# Minibinder mutations against NusG

The target is the transcription termination/antitermination protein NusG.

Target sequence: MTEVAEKRFYVLRAVSGKEAKVRELLEAEMKNTNLGQYVSQVVIPTEKIVTQRGGKKVIKERPYLPGYVLVEAALLGDVAHTLRNMPNVIGFLGANKGGEPEPLKRSEVERILGRADQMADSDGVYDMELFVGDVVRIIDGAFANYEASVEEVTPEKQKLRVMVKMFGRKTPLELNYSQVVKE

Starting binder: SNARIDRIIQLVRELAPPGDEKAEEIRDLLDQIDGYLNPEAQYVLKILEQLLRNLKRSKESEAAIQTMFQFIYGLLADMLRKLKEERANQ

Here is the predicted structure of the unmutated complex.
């Protein structure tokens, strides 16, 4: 009779940049083998990055803990060995030679996963370099669809001051990065 | 009176606090412009109506509203001056 062991979160150290490949292969193994009885989640903690592609805002995900892949698992039998030997996996965080992997404390799990949920619910971090003199198009607010020139940038607050010129007159506007796209 | 001008006046009233001086100045300019309309002025007024609708929809701060009113006032004052000059030259 197989006992249902308590599943804990562990950190797999992955080759940096290969976190998604590790997740994809693990998820496939969970579906195609008995690994899914022991591994219930594979999580890459990510942050939302807003960038511009072809004049449109594009949301990407980037690991905010590069090289970390969280797994919720019961490390019974060969499970730890199987996970350790997956392609692009370096090993478990905190595991010594010959020692058992150390699971994350509940408080650490809640901190890591809660931050990921919070970042997923946010407007994201705008990965947009704006400089004085740049031309931007306003996409939200009273001057939506108009072009403006950048006069001042406050990158740490993701804010800018622009000048809109229409019919021979100028007006300054303070805008957030979310309200513009670079031309 | 021109329907677009009436709509712009109403939008300004809806955005302005009671007794706002700039809003009243804008209304006075619009009333005068109504007597001088030409196609170029109607195009500018179309753009101004759209700007005011966007401002109302975005629920901007009082400071942003006042910045828009100063901008609109300047445009309307320039427009009225040009329209009067054109009428005088005919």
């Amino acid at each position: 009779m197989t006992e249902v062991a308590e599943k804990r979160f562990y950190v797999l150290r992955a080759v940096s940049g290969k976190e998604a490949k590790v997740r994809e292969l693990l998820e496939a193994e969970m579906k195609n083998t008995n690994l899914g009885q022991y591994v219930s989640q594979v999580v890459i903690p990510t942050e939302k990055i807003v960038t511009q592609r072809g004049g449109k805002k594009v949301i990407k995900e980037r690991p905010y803990l590069p090289g970390y892949v969280l797994v919720e698992a019961a490390l019974l039998g060969d499970v730890a060995h199987t996970l350790r030997n997956m392609p692009n996996v370096i090993g478990f965080l905190g595991a010594n030679k010959g020692g058992e992997p150390e699971p994350l404390k509940r408080s650490e799990v809640e901190r890591i996963l809660g931050r990921a949920d919070q970042m997923a619910d946010s407007d994201g971090v705008y990965d947009m370099e704006l400089f004085v003199g740049d031309v931007v198009r306003i996409i939200d607010g009273a001057f939506a669809n108009y072009e403006a020139s950048v006069e001042e940038v406050t990158p740490e607050k993701q804010k800018l001051r622009v000048m809109v010129k229409m019919f021979g007159r100028k007006t300054p506007l303070e805008l957030n990065y979310s309200q513009v796209v670079k031309e | 009176s021109n329907a677009r001008i009436d709509r712009i006046i109403q939008l300004v009233r809806e955005l302005a606090p009671p007794g706002d001086e700039k809003a009243e100045e804008i209304r006075d300019l619009l009333d005068q412009i109504d007597g001088y309309l030409n196609p170029e002025a109607q195009y500018v007024l179309k753009i101004l109506e759209q700007l005011l609708r966007n401002l109302k929809r975005s629920k901007e701060s009082e400071a942003a509203i006042q910045t828009m009113f100063q901008f609109i006032y300047g445009l309307l004052a320039d427009m009225l001056r040009k329209l009067k000059e054109e009428r005088a030259n005919q």

Every structure, gain, loss and unchanged outcome described here is computed rather than measured.

## Step 1: L75→F

The binder's L75, in helix 4, rests against target F167 and R169. What happens when it becomes aromatic?

Result: The calculation strongly disfavors the mutation, and L75 stays. No reliable binding arrangement emerges, perhaps because the ring is too bulky here.

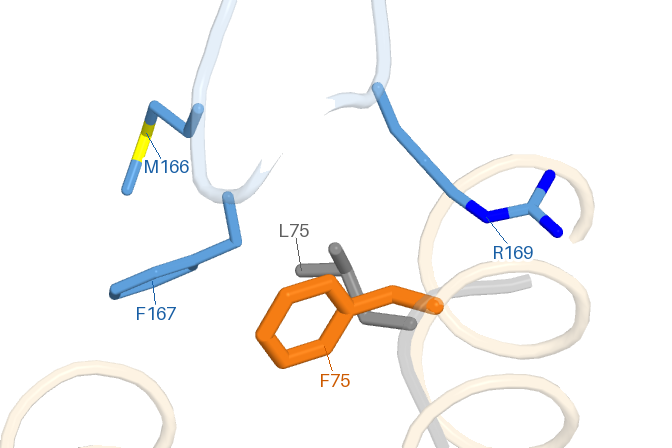
L75→F overlaid on the earlier pose, with the old side chain gray, the new one orange, and target M166, F167 and R169 blue. Throughout, dashed lines are the polar contacts of just the one model drawn; only those that persist from model to model count as bonds in the text.

## Step 2: L75→D

How does a negative charge fare in place of the same L75, beside target F167 and R169?

Result: Computed binding goes down sharply, so L75 remains. The binder cannot be placed with confidence. Although R169 is positive, stripping water from a carboxylate next to F167 probably costs too much.

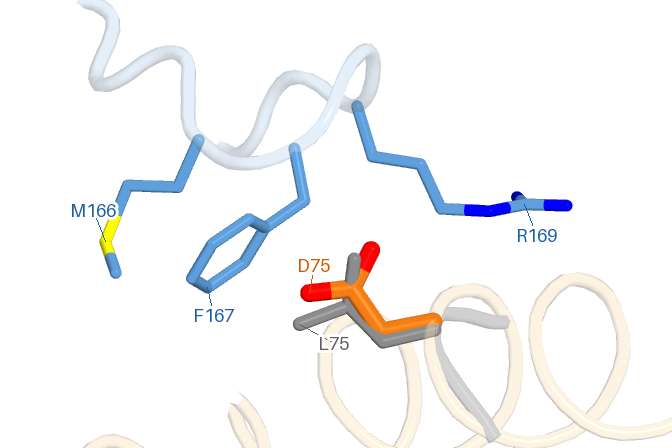
L75→D overlaid on the earlier pose, with target M166, F167 and R169.

## Step 3: S58→L and D78→S

Binder S58, in helix 3, touches target G141, while D78, in helix 4, forms a salt bridge with target R169. What follows from replacing both?

Result: The pair brings a large predicted loss and is dropped. The complex is too uncertain to assign contacts. Removing the charge or crowding the G141 loop could each be responsible.

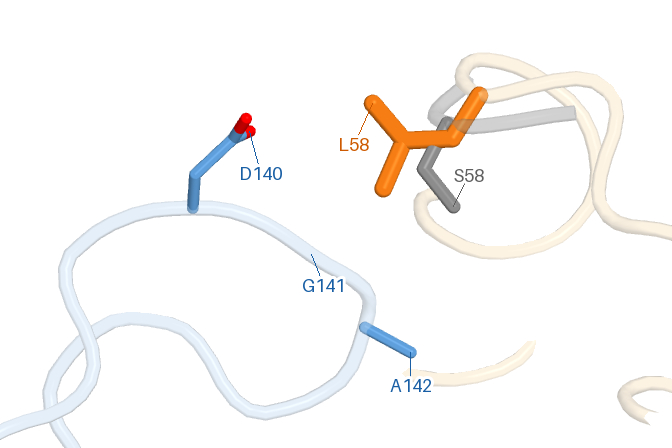
S58→L with target D140, G141 and A142.

## Step 4: L75→V

What if binder L75, which contacts target F167 and R169, is shortened by one carbon?

Result: The calculation favors V75, making this the best design so far. V75 touches only F167. Elsewhere, binder E60 gains a hydrogen bond to the backbone of target A142, and binder Y43 leaves F167. A smaller, uncharged side chain may let the helices settle more comfortably.

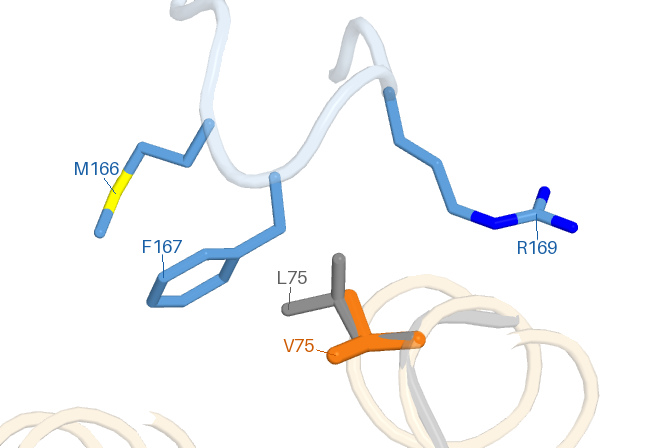
L75→V with target M166, F167 and R169.

## Step 5: L48→V

Binder L48, in helix 3, only grazes target F167. Does shortening it matter?

Result: Computed binding is about level with the best design so far, which keeps L48. V48 has no lasting target contact. Binder F71 picks up target K170, while binder L51 loses target Y146 and the E60 hydrogen bond disappears. Position 48 seems peripheral.

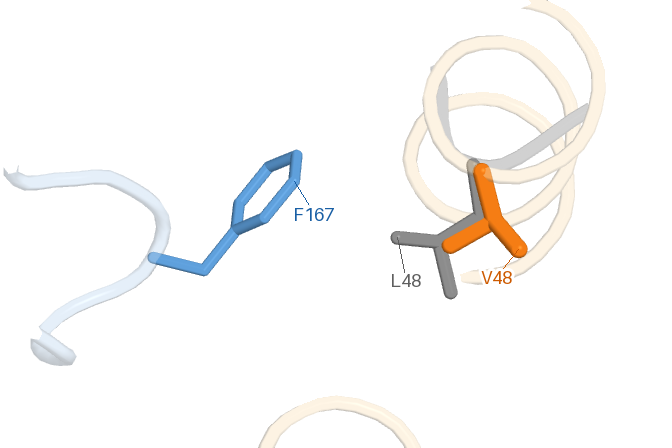
L48→V with target F167.

## Step 6: L55→A

In helix 3, binder L55 lies against target A142. What is the effect of trimming it to a methyl group?

Result: This is a predicted gain, and A55 joins V75 in the best design so far. A55 still touches A142. Binder S58 now hydrogen-bonds to target D140 and the G141 backbone, and binder E60 meets G141, although binder M68 loses target F143. Less bulk probably lets this target loop approach its polar partners.

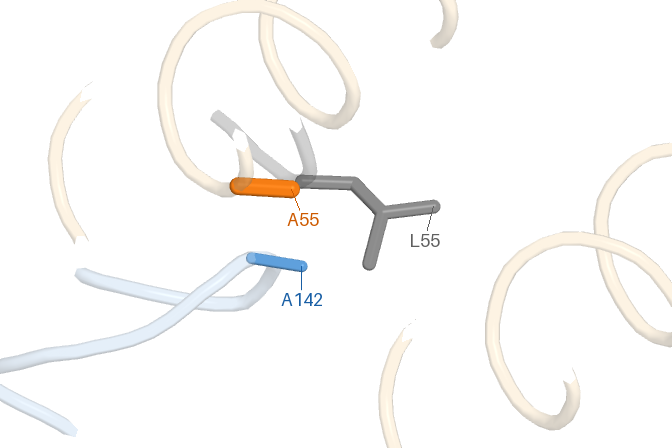
L55→A with target A142.

## Step 7: V75→F

Binder V75 contacts target F167. With A55 now present, how does a ring fare at position 75?

Result: The variant is far inferior by the score, and V75 is kept. As in step 1, there is no dependable model of the complex, suggesting that trimming position 55 makes no room here.

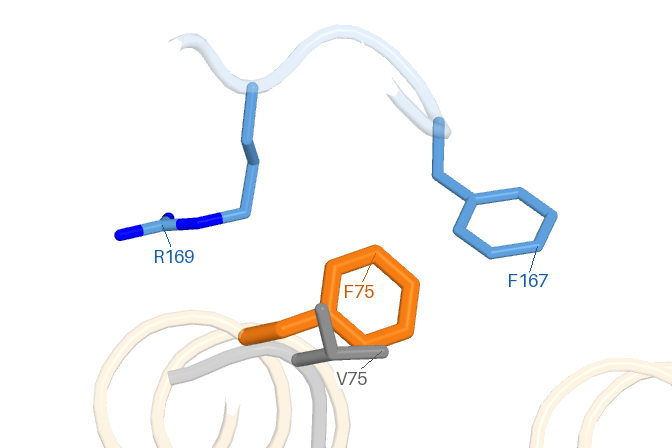
V75→F with target F167 and R169.

## Step 8: T67→F

Binder T67, in helix 4, brushes the target strand at T171, P172 and L173. What does a larger, hydrophobic side chain do there?

Result: Computed binding goes down steeply, so T67 stays. F67 makes no consistent target contact, and the contacts do not explain so large a loss.

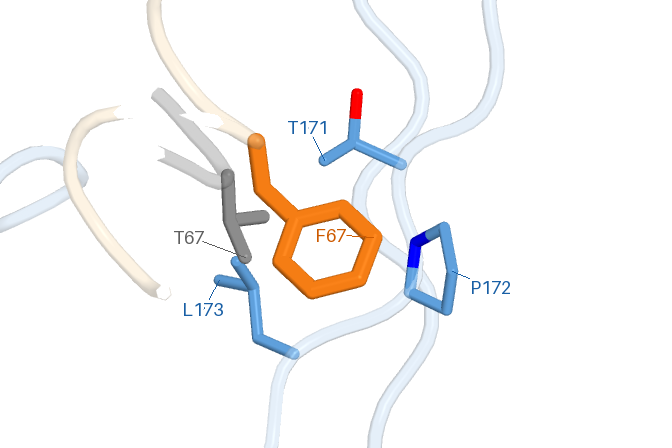
T67→F with target T171, P172 and L173.

## Step 9: Y43→M

Binder Y43, in helix 3, has had no stable target contact since step 4. How does a flexible, nonpolar replacement compare?

Result: The calculation finds little difference, and Y43 is retained. Binder F71 gains contact with target F167, but M43 itself does not engage the target, which may be why the swap is tolerated.

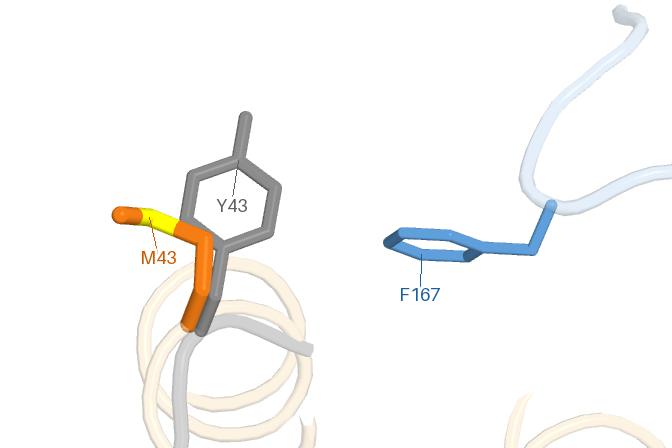
Y43→M with target F167.

## Step 10: S58→K

Binder S58 sits against target G141 and hydrogen-bonds to its backbone and to target D140. What happens with a positive charge here?

Result: The mutation is heavily disfavored by the calculation, leaving S58 in place. K58 forms a salt bridge with D140 and still touches G141, but the hydrogen bond to that backbone is gone. Binder A55 and E60 lose their packing against target A142 and G141, and binder G74 loses its backbone hydrogen bond to target R169. The long side chain probably pries the surfaces apart, outweighing the new charge pair.

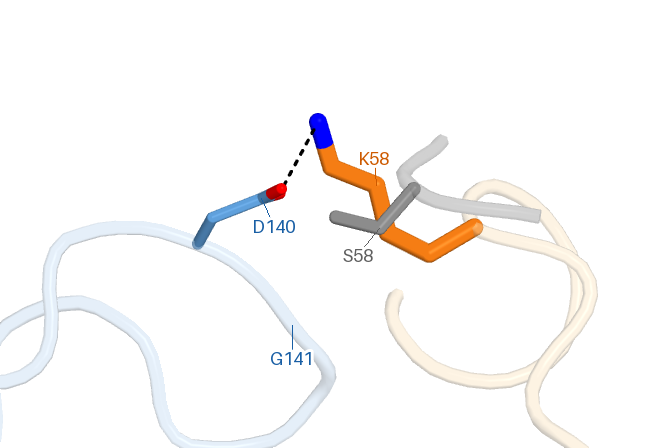
S58→K with target D140 and G141.

## Step 11: F71→W and D78→P

In helix 4, binder F71 nestles among target F143, M166, R169 and T171, and binder D78 pairs with R169. How does the design respond to changing both?

Result: The predicted loss is large, and neither mutation is kept. No trustworthy pose is found. W71 may overfill its site, while P78 removes a charge and may distort the helix, but their effects cannot be separated.

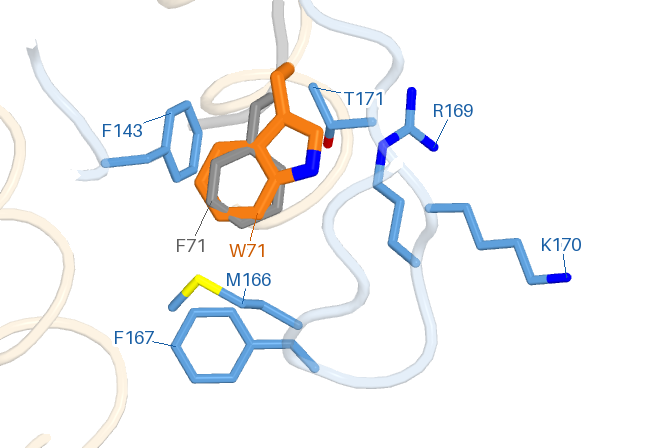
F71→W with target F143, M166, F167, R169, K170 and T171.

## Step 12: M68→L and V75→T

On helix 4 of the binder, M68 touches target A142 and V75 touches target F167. What comes of two replacements of similar size?

Result: Computed binding goes up, and both mutations enter the best design so far. L68 reaches target F143 as well as A142, T75 holds on to F167, and binder F71 adds a contact with F167. L68 may fill its site better while T75 preserves the compact, branched shape of V75, though neither can be credited alone.

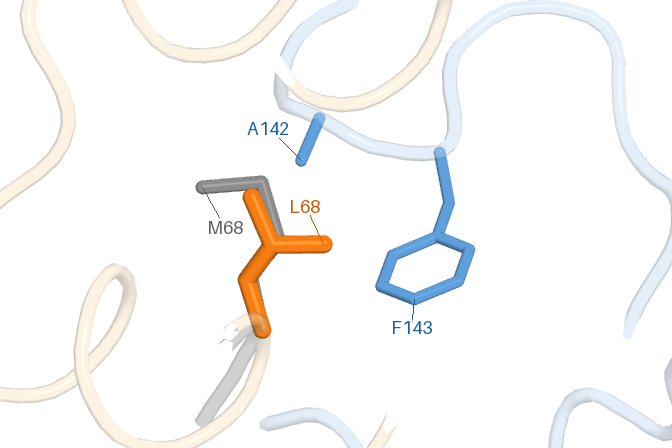
M68→L with target A142 and F143.

## Step 13: V44→F and T75→F

Binder V44, in helix 3, and T75, in helix 4, both meet target F167. What if both become aromatic?

Result: By the score, the pair is much inferior, and it is discarded. Both rings touch F167, and F75 also reaches target R169. Binder L51 gains target M166, but binder F71 loses F167. Crowding at position 75 would fit steps 1 and 7, leaving the effect of F44 unknown.

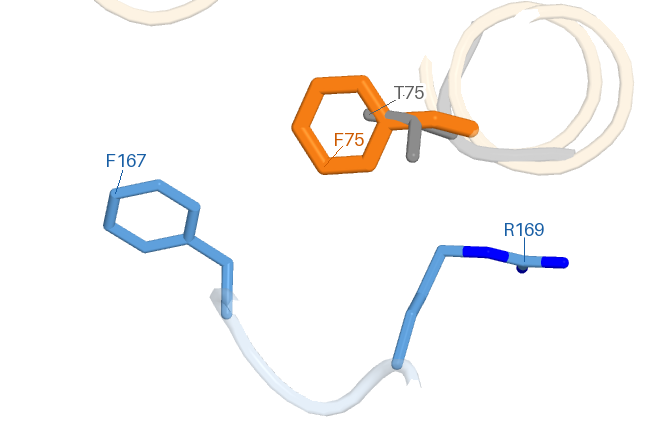
T75→F with target F167 and R169.

## Step 14: T75→F and D78→E

Binder T75 leans on target F167, and binder D78 makes the salt bridge to target R169. How does enlarging both turn out?

Result: Computed binding goes far down, so T75 and D78 remain. F75 contacts F167 and R169, E78 only skims R169, and binder F71 loses both of those target residues. The new ring may displace F71, and the broken salt bridge may add to the cost.

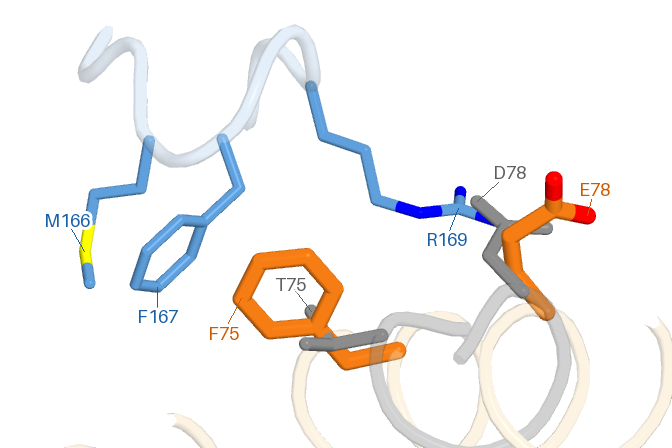
T75→F and D78→E with target M166, F167 and R169.

## Step 15: P17→E

Binder P17 lies in a loop with no persistent target contact. Does an acidic residue there make a difference?

Result: Predicted binding is essentially unchanged, and P17 stays. E17 is also clear of the target, which likely explains the indifference.

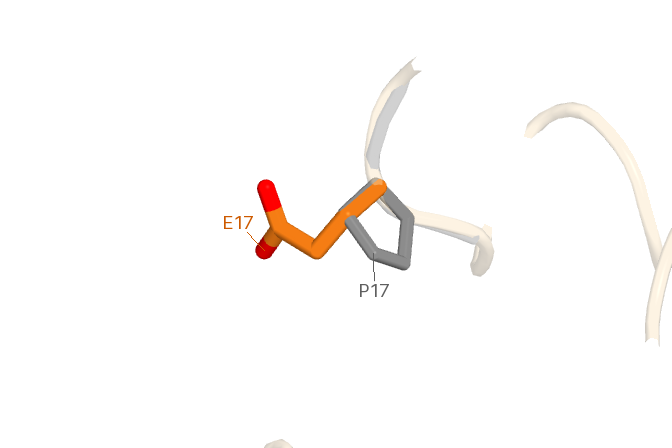
P17→E, with no target residue near enough to draw.

## The best design overall

The design from step 12 ranks highest and is far superior to the start by the score. It differs from the start by L55→A, M68→L and L75→T.

Final binder: SNARIDRIIQLVRELAPPGDEKAEEIRDLLDQIDGYLNPEAQYVLKILEQLLRNAKRSKESEAAIQTLFQFIYGTLADMLRKLKEERANQ

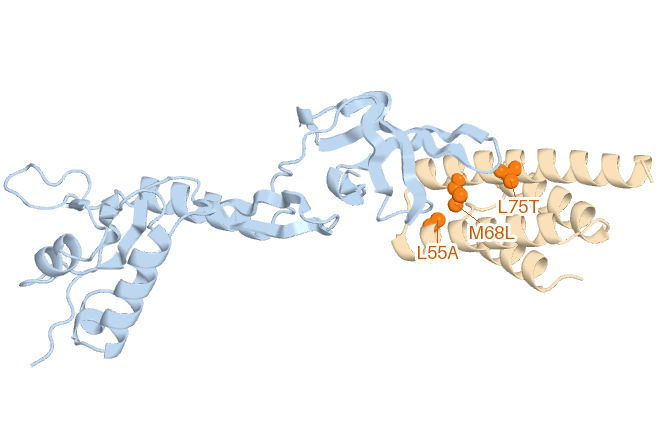
The final complex, with the target pale blue, the binder pale orange and side chains that differ from the start as orange spheres.

## What NusG wants from a binder

The predictions favor a largely hydrophobic face on helices 3 and 4. Binder V44, I47, F71 and T75 gather around target F167, while binder L51, L68 and F71 cover target F143, with L51 also reaching target Y146.

Polar contacts complete the modelled interface. Binder N54 and E60 hydrogen-bond to the backbone of target A142, and binder S58 to target D140 and the G141 backbone. Binder D78 and the G74 backbone hold target R169.

The clearest predicted preferences are for compact side chains: A at binder position 55, S at 58, and an uncharged V at 75, or T together with L68. The calculations argue against F or D at 75, K at 58 and F at 67. Keeping F71 and D78 also looks prudent, although each is changed only alongside another mutation.